Side-chain replacements in a minibinder against ribosomal protein uL10

The target is bacterial large ribosomal subunit protein uL10.

Target sequence: MDRQGKEQLKNDLAEKFSKSSAVIVAEYRGMTVEEVTDLRVKLREVSAEFKVIKNRIAKKAIEAEVTDMKDLSDKLVGPIGIVCAYGDSAQATKTVLEFAKGNPNLKVTAGHMEGSVVNTDELKAIADLPSKEVLLGQIVGSLVAPHRGLLGVLNGVSRNLVQVINAIKDKKS

Starting binder sequence: SDAAFERLLREARAKGFSDDEVEEIRREYRRAVAENAEKSPRLAHAAGVIFRVLLRMVLDSLQ

The two are predicted to dock like this:
């Protein structure tokens, strides 16, 4: 692949990263073509895609165009693919993690969403978030002012999930 | 990150949140991060990113 072809791949990848609500990094070595096809079909259902990347090109795309993902570059090690989620990041994370439970050759190692690199424990917590429809229903169902209902959901759900992460860390240590 | 959170607040304003409502969200975000920072930097990081993902999901659900 010539320099012009590499530049186009970098630009295409930067555009995908910029559009993504989440990027999930996974090792895929050992997956069959059929298994990768299954993953791609499932991801399409949640407005996401799986792409095998050249790490150097992905790092250049981040450095040049997507600086809020800068900290993800250190996670781009070895033969990996990425999931770019263009819709609901929690739903996409759940889809990837559920696929990995059924396919041990897909190994999720890190992600990036909302300006931060996330580890597997954080990804599991994010995958357990209620759907947009459930969250909207909780906000609308509140008898308090709409903005107070929203604040209650944000504070309550995030605290509960952090407490679950904390309990897991205490048990492992 | 702080930059990612401030972008979310700008989007909240664009969707009709008042200055008072935005400041209340900022106050709750800072509180959630600070409470977990007392336990560990790792929990502060988790609280921050989870809050931001939730806020994104809520803002996207509002039309």
């Amino acid at each position: 692949m010539d320099r012009q072809g590499k530049e186009q791949l970098k630009n295409d990848l930067a555009e995908k990263f910029s559009k993504s609500s989440a990027v999930i990094v996974a090792e895929y070595r050992g997956m069959t073509v059929e298994e990768v096809t299954d993953l791609r079909v499932k991801l399409r259902e949640v407005s996401a895609e799986f792409k095998v990347i050249k790490n150097r090109i992905a790092k250049k795309a981040i450095e040049a165009e997507v600086t809020d993902m800068k900290d993800l570059s250190d996670k781009l090690v070895g033969p990996i693919g990425i999931v770019c989620a263009y819709g609901d990041s929690a739903q996409a994370t759940k889809t990837v993690l559920e696929f990995a439970k059924g396919n041990p050759n897909l190994k999720v190692t890190a992600g990036h969403m909302e300006g931060s690199v996330v580890n597997t424990d954080e990804l599991k917590a994010i995958a357990d978030l209620p759907s947009k429809e459930v969250l909207l229903g909780q906000i609308v169902g509140s008898l308090v002012a709409p903005h107070r209902g929203l604040l209650g959901v944000l504070n309550g759900v995030s605290r509960n999930l952090v407490q679950v992460i904390n309990a897991i860390k205490d048990k492992k240590s | 990150s702080d930059a990612a959170f401030e972008r979310l607040l700008r989007e909240a304003r664009a969707k009709g949140f008042s200055d008072d409502e935005v400041e209340e969200i900022r106050r709750e975000y800072r509180r959630a991060v600070a409470e977990n920072a007392e336990k560990s930097p790792r929990l502060a990081h988790a609280a921050g990113v989870i809050f931001r993902v939730l806020l994104r999901m809520v803002l996207d659900s509002l039309q």

All structures and effects described here come from computation, and none has been measured experimentally.

Step 1. In the starting binder, the first template, Val53 packs against target Met113, Glu114, Ile126 and Leu129, and Asp60 forms a salt bridge with target Lys132. What do V53A and D60W do together?

Result: The pair is predicted to be deleterious and is dropped. Ala53 only grazes its neighbours, while Trp60 trades the salt bridge for packing on target Gly87 and Asp88. Either change could be responsible.

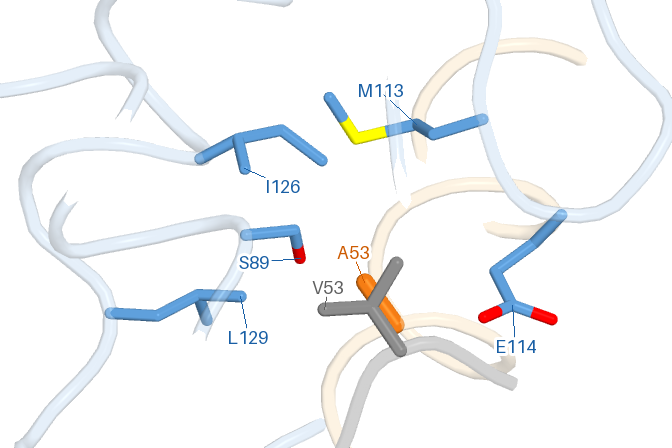
V53A near target Met113, Glu114, Ile126 and Leu129, with the old side chain gray, the new one orange and target residues blue. In every panel, a dashed line is a polar contact in that particular model; the discussion ignores those that don't recur across predictions.

Step 2. How does V53I fare in that same, largely nonpolar patch?

Result: It is predicted to be neutral, so the template stays. Ile53 still packs on target Met113, Ile126 and Leu129, suggesting that valine already fills the patch adequately.

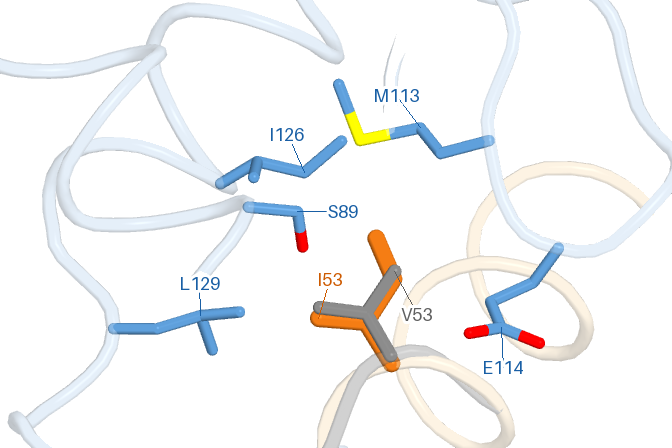
V53I beside target Met113, Glu114, Ile126 and Leu129.

Step 3. Binder Glu24 rests on target Leu151, and binder Arg56 forms a salt bridge with target Glu114. What follows from E24R with R56I?

Result: A large predicted loss rules out the pair. Both new residues touch the same partners, but isoleucine cannot form the salt bridge. That is a plausible cause, though the charge reversal at 24 may also contribute.

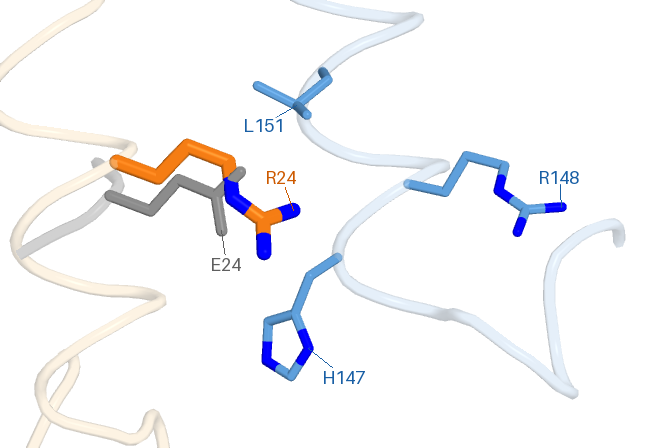
E24R with target His147, Arg148 and Leu151.

Step 4. Binder Glu21 lies against target His147, Val49 against target Ser116 and Val118, and Phe51 against target Leu154. What is the effect of E21K, V49A and F51I?

Result: The modelled interface deteriorates sharply, and the template is unchanged. Lys21 and Ile51 keep their partners, but Ala49 hardly reaches the target's strand. Thinner packing there may matter, although no replacement is isolated.

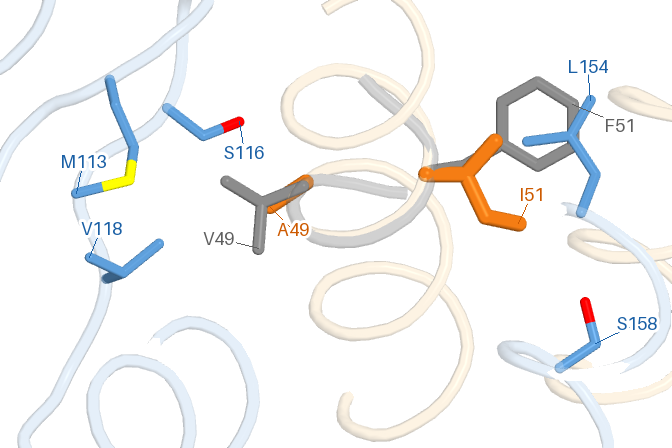
V49A and F51I near target Ser116, Val118 and Leu154.

Step 5. Phe17, in a binder loop, packs on target Leu150, while Met57, in the binder's third helix, packs on target Ala90 and Leu135. How do F17I and M57R perform?

Result: They are predicted to be beneficial and give the new template. Ile17 has little contact with Leu150. Arg57 forms a salt bridge with target Asp88, hydrogen-bonds to the backbone of target Leu129 and Pro130, and packs on target Lys132 and Leu135. Arginine probably drives the gain, its long stem preserving packing while its charged tip reaches polar partners. The binder's Arg7 and Asp60 salt bridges are lost along the way.

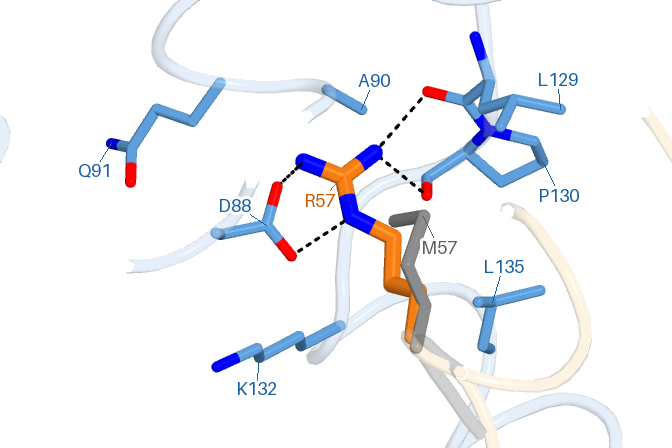
M57R among target Asp88, Ala90, Leu129, Pro130, Lys132 and Leu135.

Step 6. Binder Asn36 and Leu62 just brush target Val162 and Ile139, respectively, and binder Leu43 packs on target Asn166. What comes of N36T, L43N and L62M?

Result: This is a predicted loss, and the set is discarded. Thr36 packs on target Val162, Asn43 on target Ile165, and Met62 grazes target Leu150. Binder His45 loses its hydrogen bond to target Glu122, but the contacts offer no clear explanation.

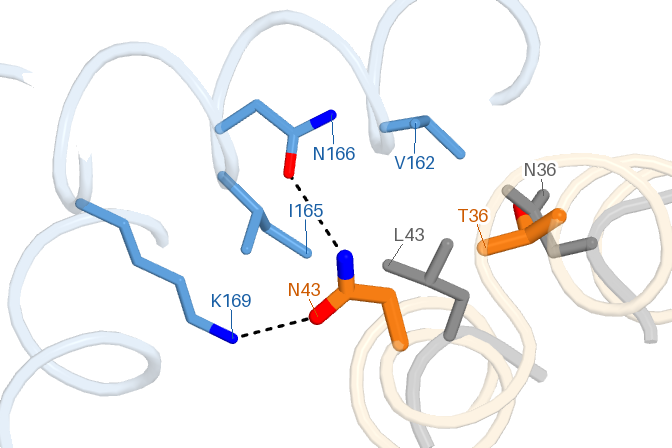
L43N and N36T near target Val162, Ile165 and Asn166.

Step 7. Binder Leu54 sits among target Leu129, Leu135, Leu154 and Val157. Glu24 and Leu43 still touch target Leu151 and Asn166. What happens with E24R, L43P and L54R?

Result: The set is predicted to be strongly deleterious and is not kept. The binder shifts, Arg24 has no stable contact, and Pro43 scarcely touches target Ile165. Arg54 puts a charge among hydrophobic side chains, which is probably costly, and proline may also strain the third helix.

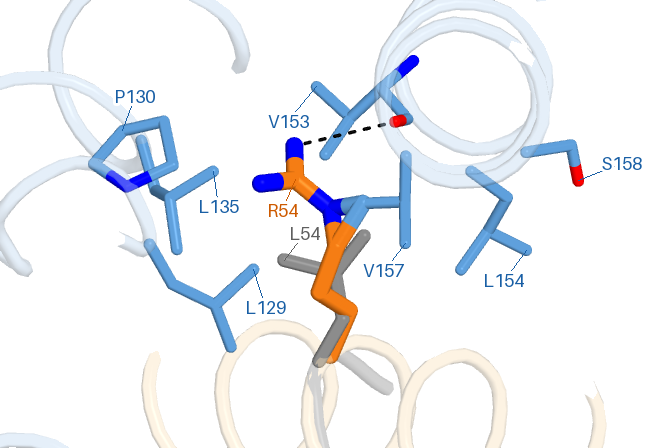
L54R among target Leu129, Leu135, Leu154 and Val157.

Step 8. Binder Ala47 is only just in reach of target Val162. What if A47V accompanies E24G and L43N, which alter the contacts with target Leu151 and Asn166?

Result: The combination is predicted to be neutral, leaving the template as it is. Val47 packs on Val162, while Gly24 and Asn43 make only faint contacts. Positions 24 and 43 seem to contribute little, unless the valine offsets their loss.

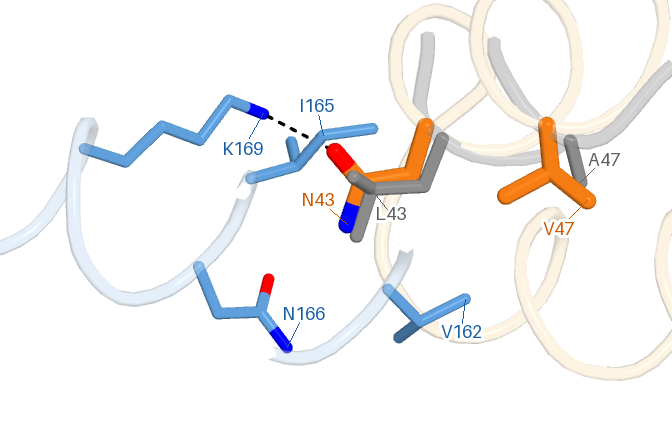
L43N and A47V near target Val162, Ile165, Asn166 and Lys169.

Step 9. Binder Ala4 skims target Glu114 and Gly115, Arg57 pairs with target Asp88, and Ser61 packs on target Lys132. How does the design respond to A4N, R57Y and S61Y?

Result: The modelled interface deteriorates markedly, so the template stands. Asn4 hydrogen-bonds to the target's Gly115 backbone, Tyr57 hydrogen-bonds to target Asp88, Ser89 and Ala90, and Tyr61 packs on target Leu136 and Val140. These additions apparently cannot make up for losing the salt bridge at 57 and the contacts that binder His45, Ala46 and Val49 give up.

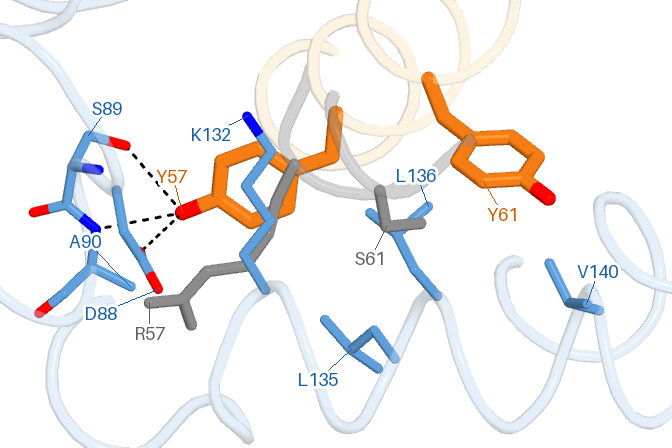
R57Y and S61Y with target Asp88, Ser89, Ala90, Leu136 and Val140.

Step 10. Binder Glu35 has no lasting target contact, whereas His45 hydrogen-bonds to target Glu122 and the backbone of target Val117. What do E35I and H45Y bring?

Result: There is no appreciable predicted change, and neither is retained. Ile35 also lacks a steady partner. Tyr45 keeps the backbone bond and packs on target Ser116 and Val117, perhaps compensating for the lost bond to Glu122.

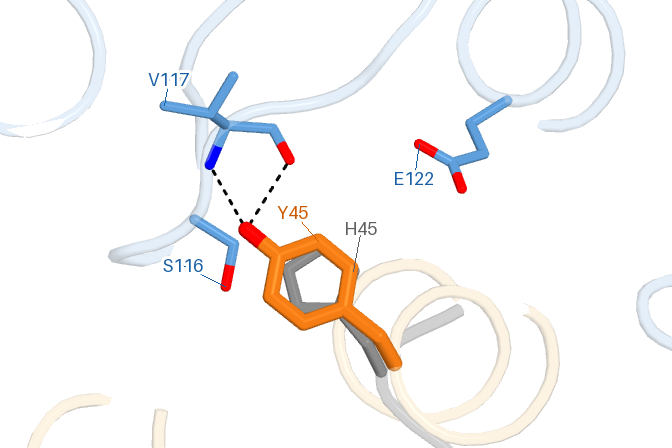
H45Y beside target Ser116, Val117 and Glu122.

Step 11. Binder Ile50 packs on target Leu161, and Asp60 now only brushes target Lys132. What is the outcome of I50D with D60E?

Result: The pair gives a large predicted loss and is set aside. Asp50 holds a carboxylate against leucine, and Glu60 comes close to the like charge of target Asp88. Burial of one charge and repulsion of the other could both contribute.

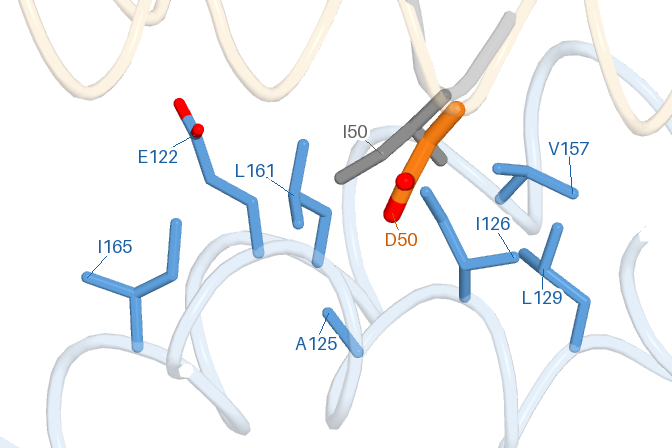
I50D near target Ile126, Leu129, Val157 and Leu161.

Step 12. Binder Phe51 now lightly touches target Leu154 and Ser158, Leu54 occupies its hydrophobic site, and Arg57 pairs with target Asp88. How do F51Y, L54V and R57K compare?

Result: They are predicted to be neutral, and the template remains. Tyr51 adds packing and a hydrogen bond to target Asn155, while Val54 still meets target Leu129, Leu154 and Val157. Lys57 keeps the salt bridge and the bond to the target's Pro130 backbone, suggesting that either long, positive side chain can serve.

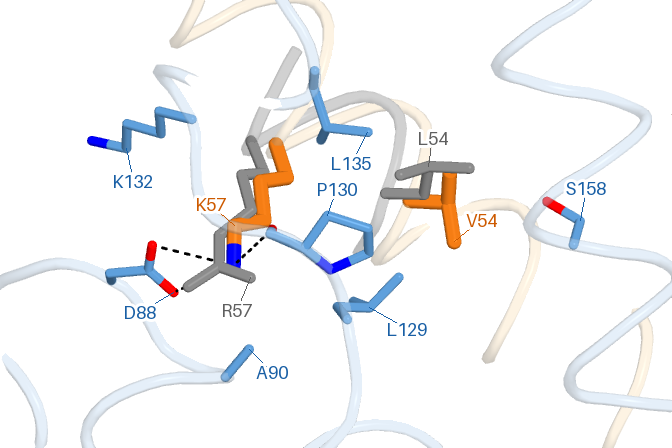
R57K and L54V with target Asp88, Leu129, Pro130 and Leu135.

Step 13. Binder Leu43 touches target Asn166, and both Leu54 and the salt-bridged Arg57 pack on target Leu135. What do L43W, L54E and R57T produce?

Result: The modelled interface deteriorates greatly, and all are dropped. Trp43 spreads over target Ile165, Asn166 and Lys169. Glu54 hydrogen-bonds to target Ser158 but brings a charge into nonpolar surroundings, and Thr57 keeps some packing without arginine's polar bonds. These two are the likelier causes.

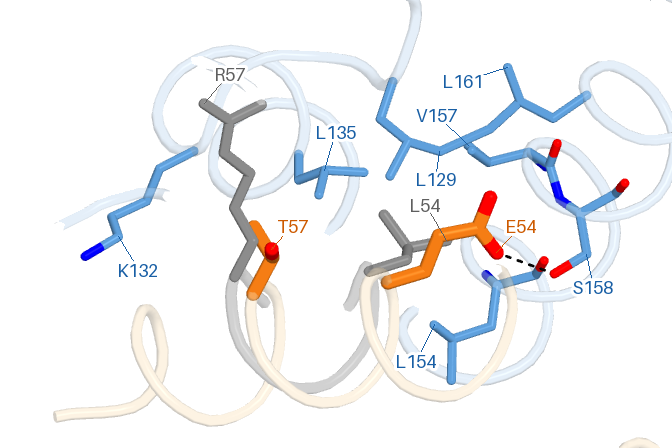
L54E and R57T near target Leu129, Lys132, Leu135, Val157 and Ser158.

Step 14. Binder Phe51 grazes target Leu154 and Ser158, while Arg52 hydrogen-bonds to target Ser116 and the backbone of target Glu114. What is the effect of F51R with R52Q?

Result: The prediction is neutral, and the template is kept. Arg51 hydrogen-bonds to target Asn155, while Gln52 merely packs on Glu114. The new bond, plus another from binder Ser1 to the Glu114 backbone, may balance those lost.

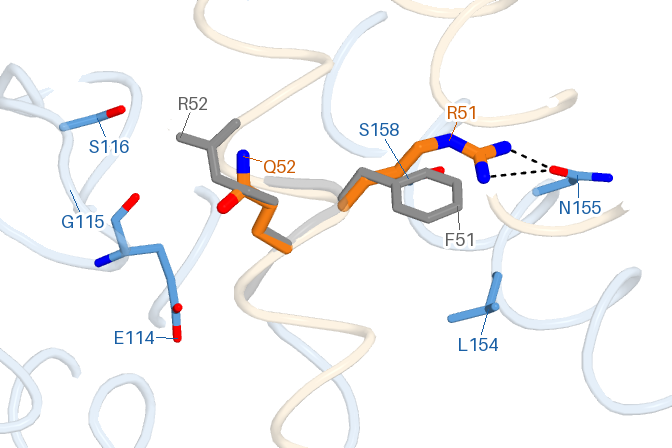
F51R and R52Q with target Glu114, Ser116, Leu154 and Asn155.

Step 15. Binder Ser61, late in the third helix, packs on target Lys132. What does S61A do alone?

Result: The modelled interface improves, and Ala61 joins the template. It touches the same lysine, and binder Arg57 gains packing on target Ser131. So small a change in contacts explains little, but alanine's greater preference for helices may steady this end of the binder.

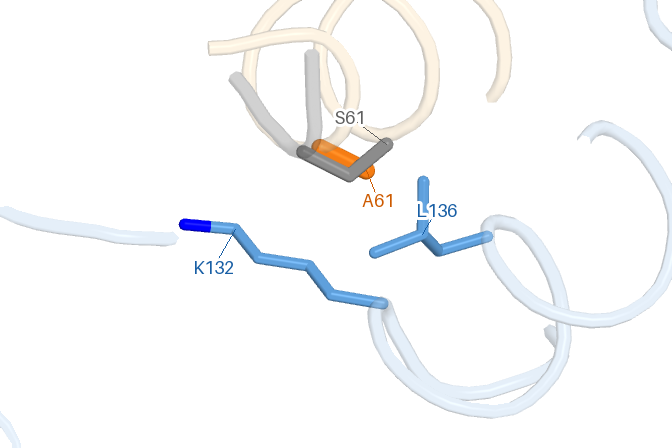
S61A beside target Lys132 and Leu136.

Step 16. Binder Val53 packs on target Met113, Glu114, Ile126 and Leu129, and Leu54 on target Leu129, Leu135, Leu154 and Val157. How do V53I and L54N fare?

Result: The pair is predicted to be neutral and is not adopted. Ile53 keeps Met113 and Ile126, and Asn54 keeps Leu135 and Val157. Position 54 seems to accept an uncharged polar residue more readily than the charged ones tried earlier.

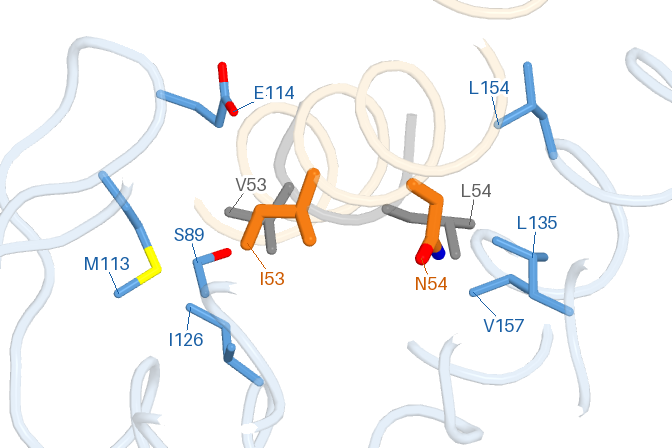
V53I and L54N near target Met113, Ile126, Leu135 and Val157.

Step 17. Binder Ala46 packs on target Glu122 and Ile165, Val58 on target Leu135 and Leu150, and Leu54 in its usual hydrophobic site. What follows from A46L, L54N and V58I?

Result: This is a predicted gain, and all three enter the template. Leu46 packs on target Glu122, Ala125 and Leu161, and Ile58 extends its reach to target Ile139 and Leu154. Asn54 retains only Leu135, so the larger nonpolar residues at 46 and 58 probably supply the benefit, though neither is tested alone.

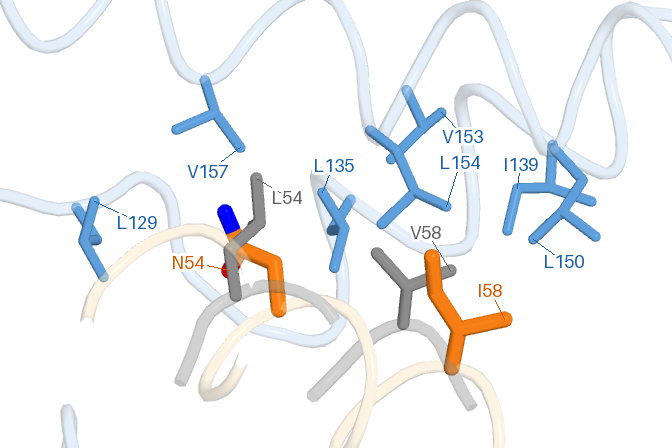
V58I and L54N among target Leu135, Ile139, Leu150 and Leu154.

The best design overall carries F17I, A46L, L54N, M57R, V58I and S61A. It is predicted to be far better than the start, with an interface that is modelled confidently.

Final binder sequence: SDAAFERLLREARAKGISDDEVEEIRREYRRAVAENAEKSPRLAHLAGVIFRVNLRRILDALQ

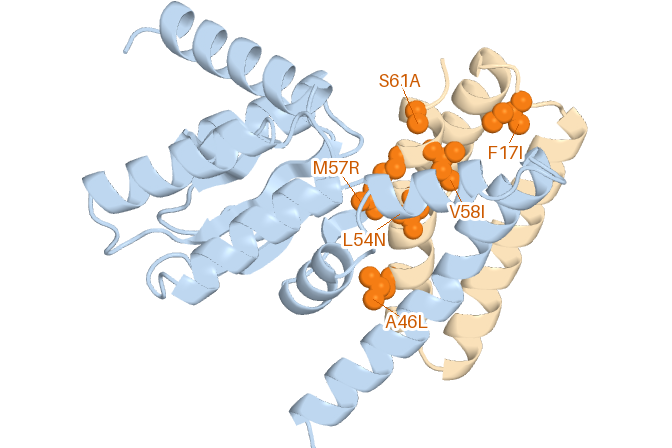
The final complex, with the target pale blue, the binder pale orange and side chains that differ from the start as orange spheres.

The predictions favor an interface carried by the binder's third helix. Leucine at 46 and isoleucine at 50 and 58 cover the target's helical surface around Leu135, Leu150, Leu154 and Leu161, while valines at 49 and 53 meet the strand bearing target Met113. Position 57 appears to need a long, positive side chain for target Asp88, and position 61 does best with alanine. Arg56 pairing with target Glu114 looks worth keeping, as does a residue at 45 that bonds to the target's Val117 backbone. Position 54 tolerates leucine, valine or asparagine, and 51 accepts phenylalanine, tyrosine or arginine.

The predictions disfavor charge at 50 or 54, alanine at 49 or 53, tyrosine or threonine at 57, and tryptophan or glutamate at 60. Arginine at 24 and proline at 43 are also suspect. Each of these warnings comes from combined replacements, so the individual blame remains an inference.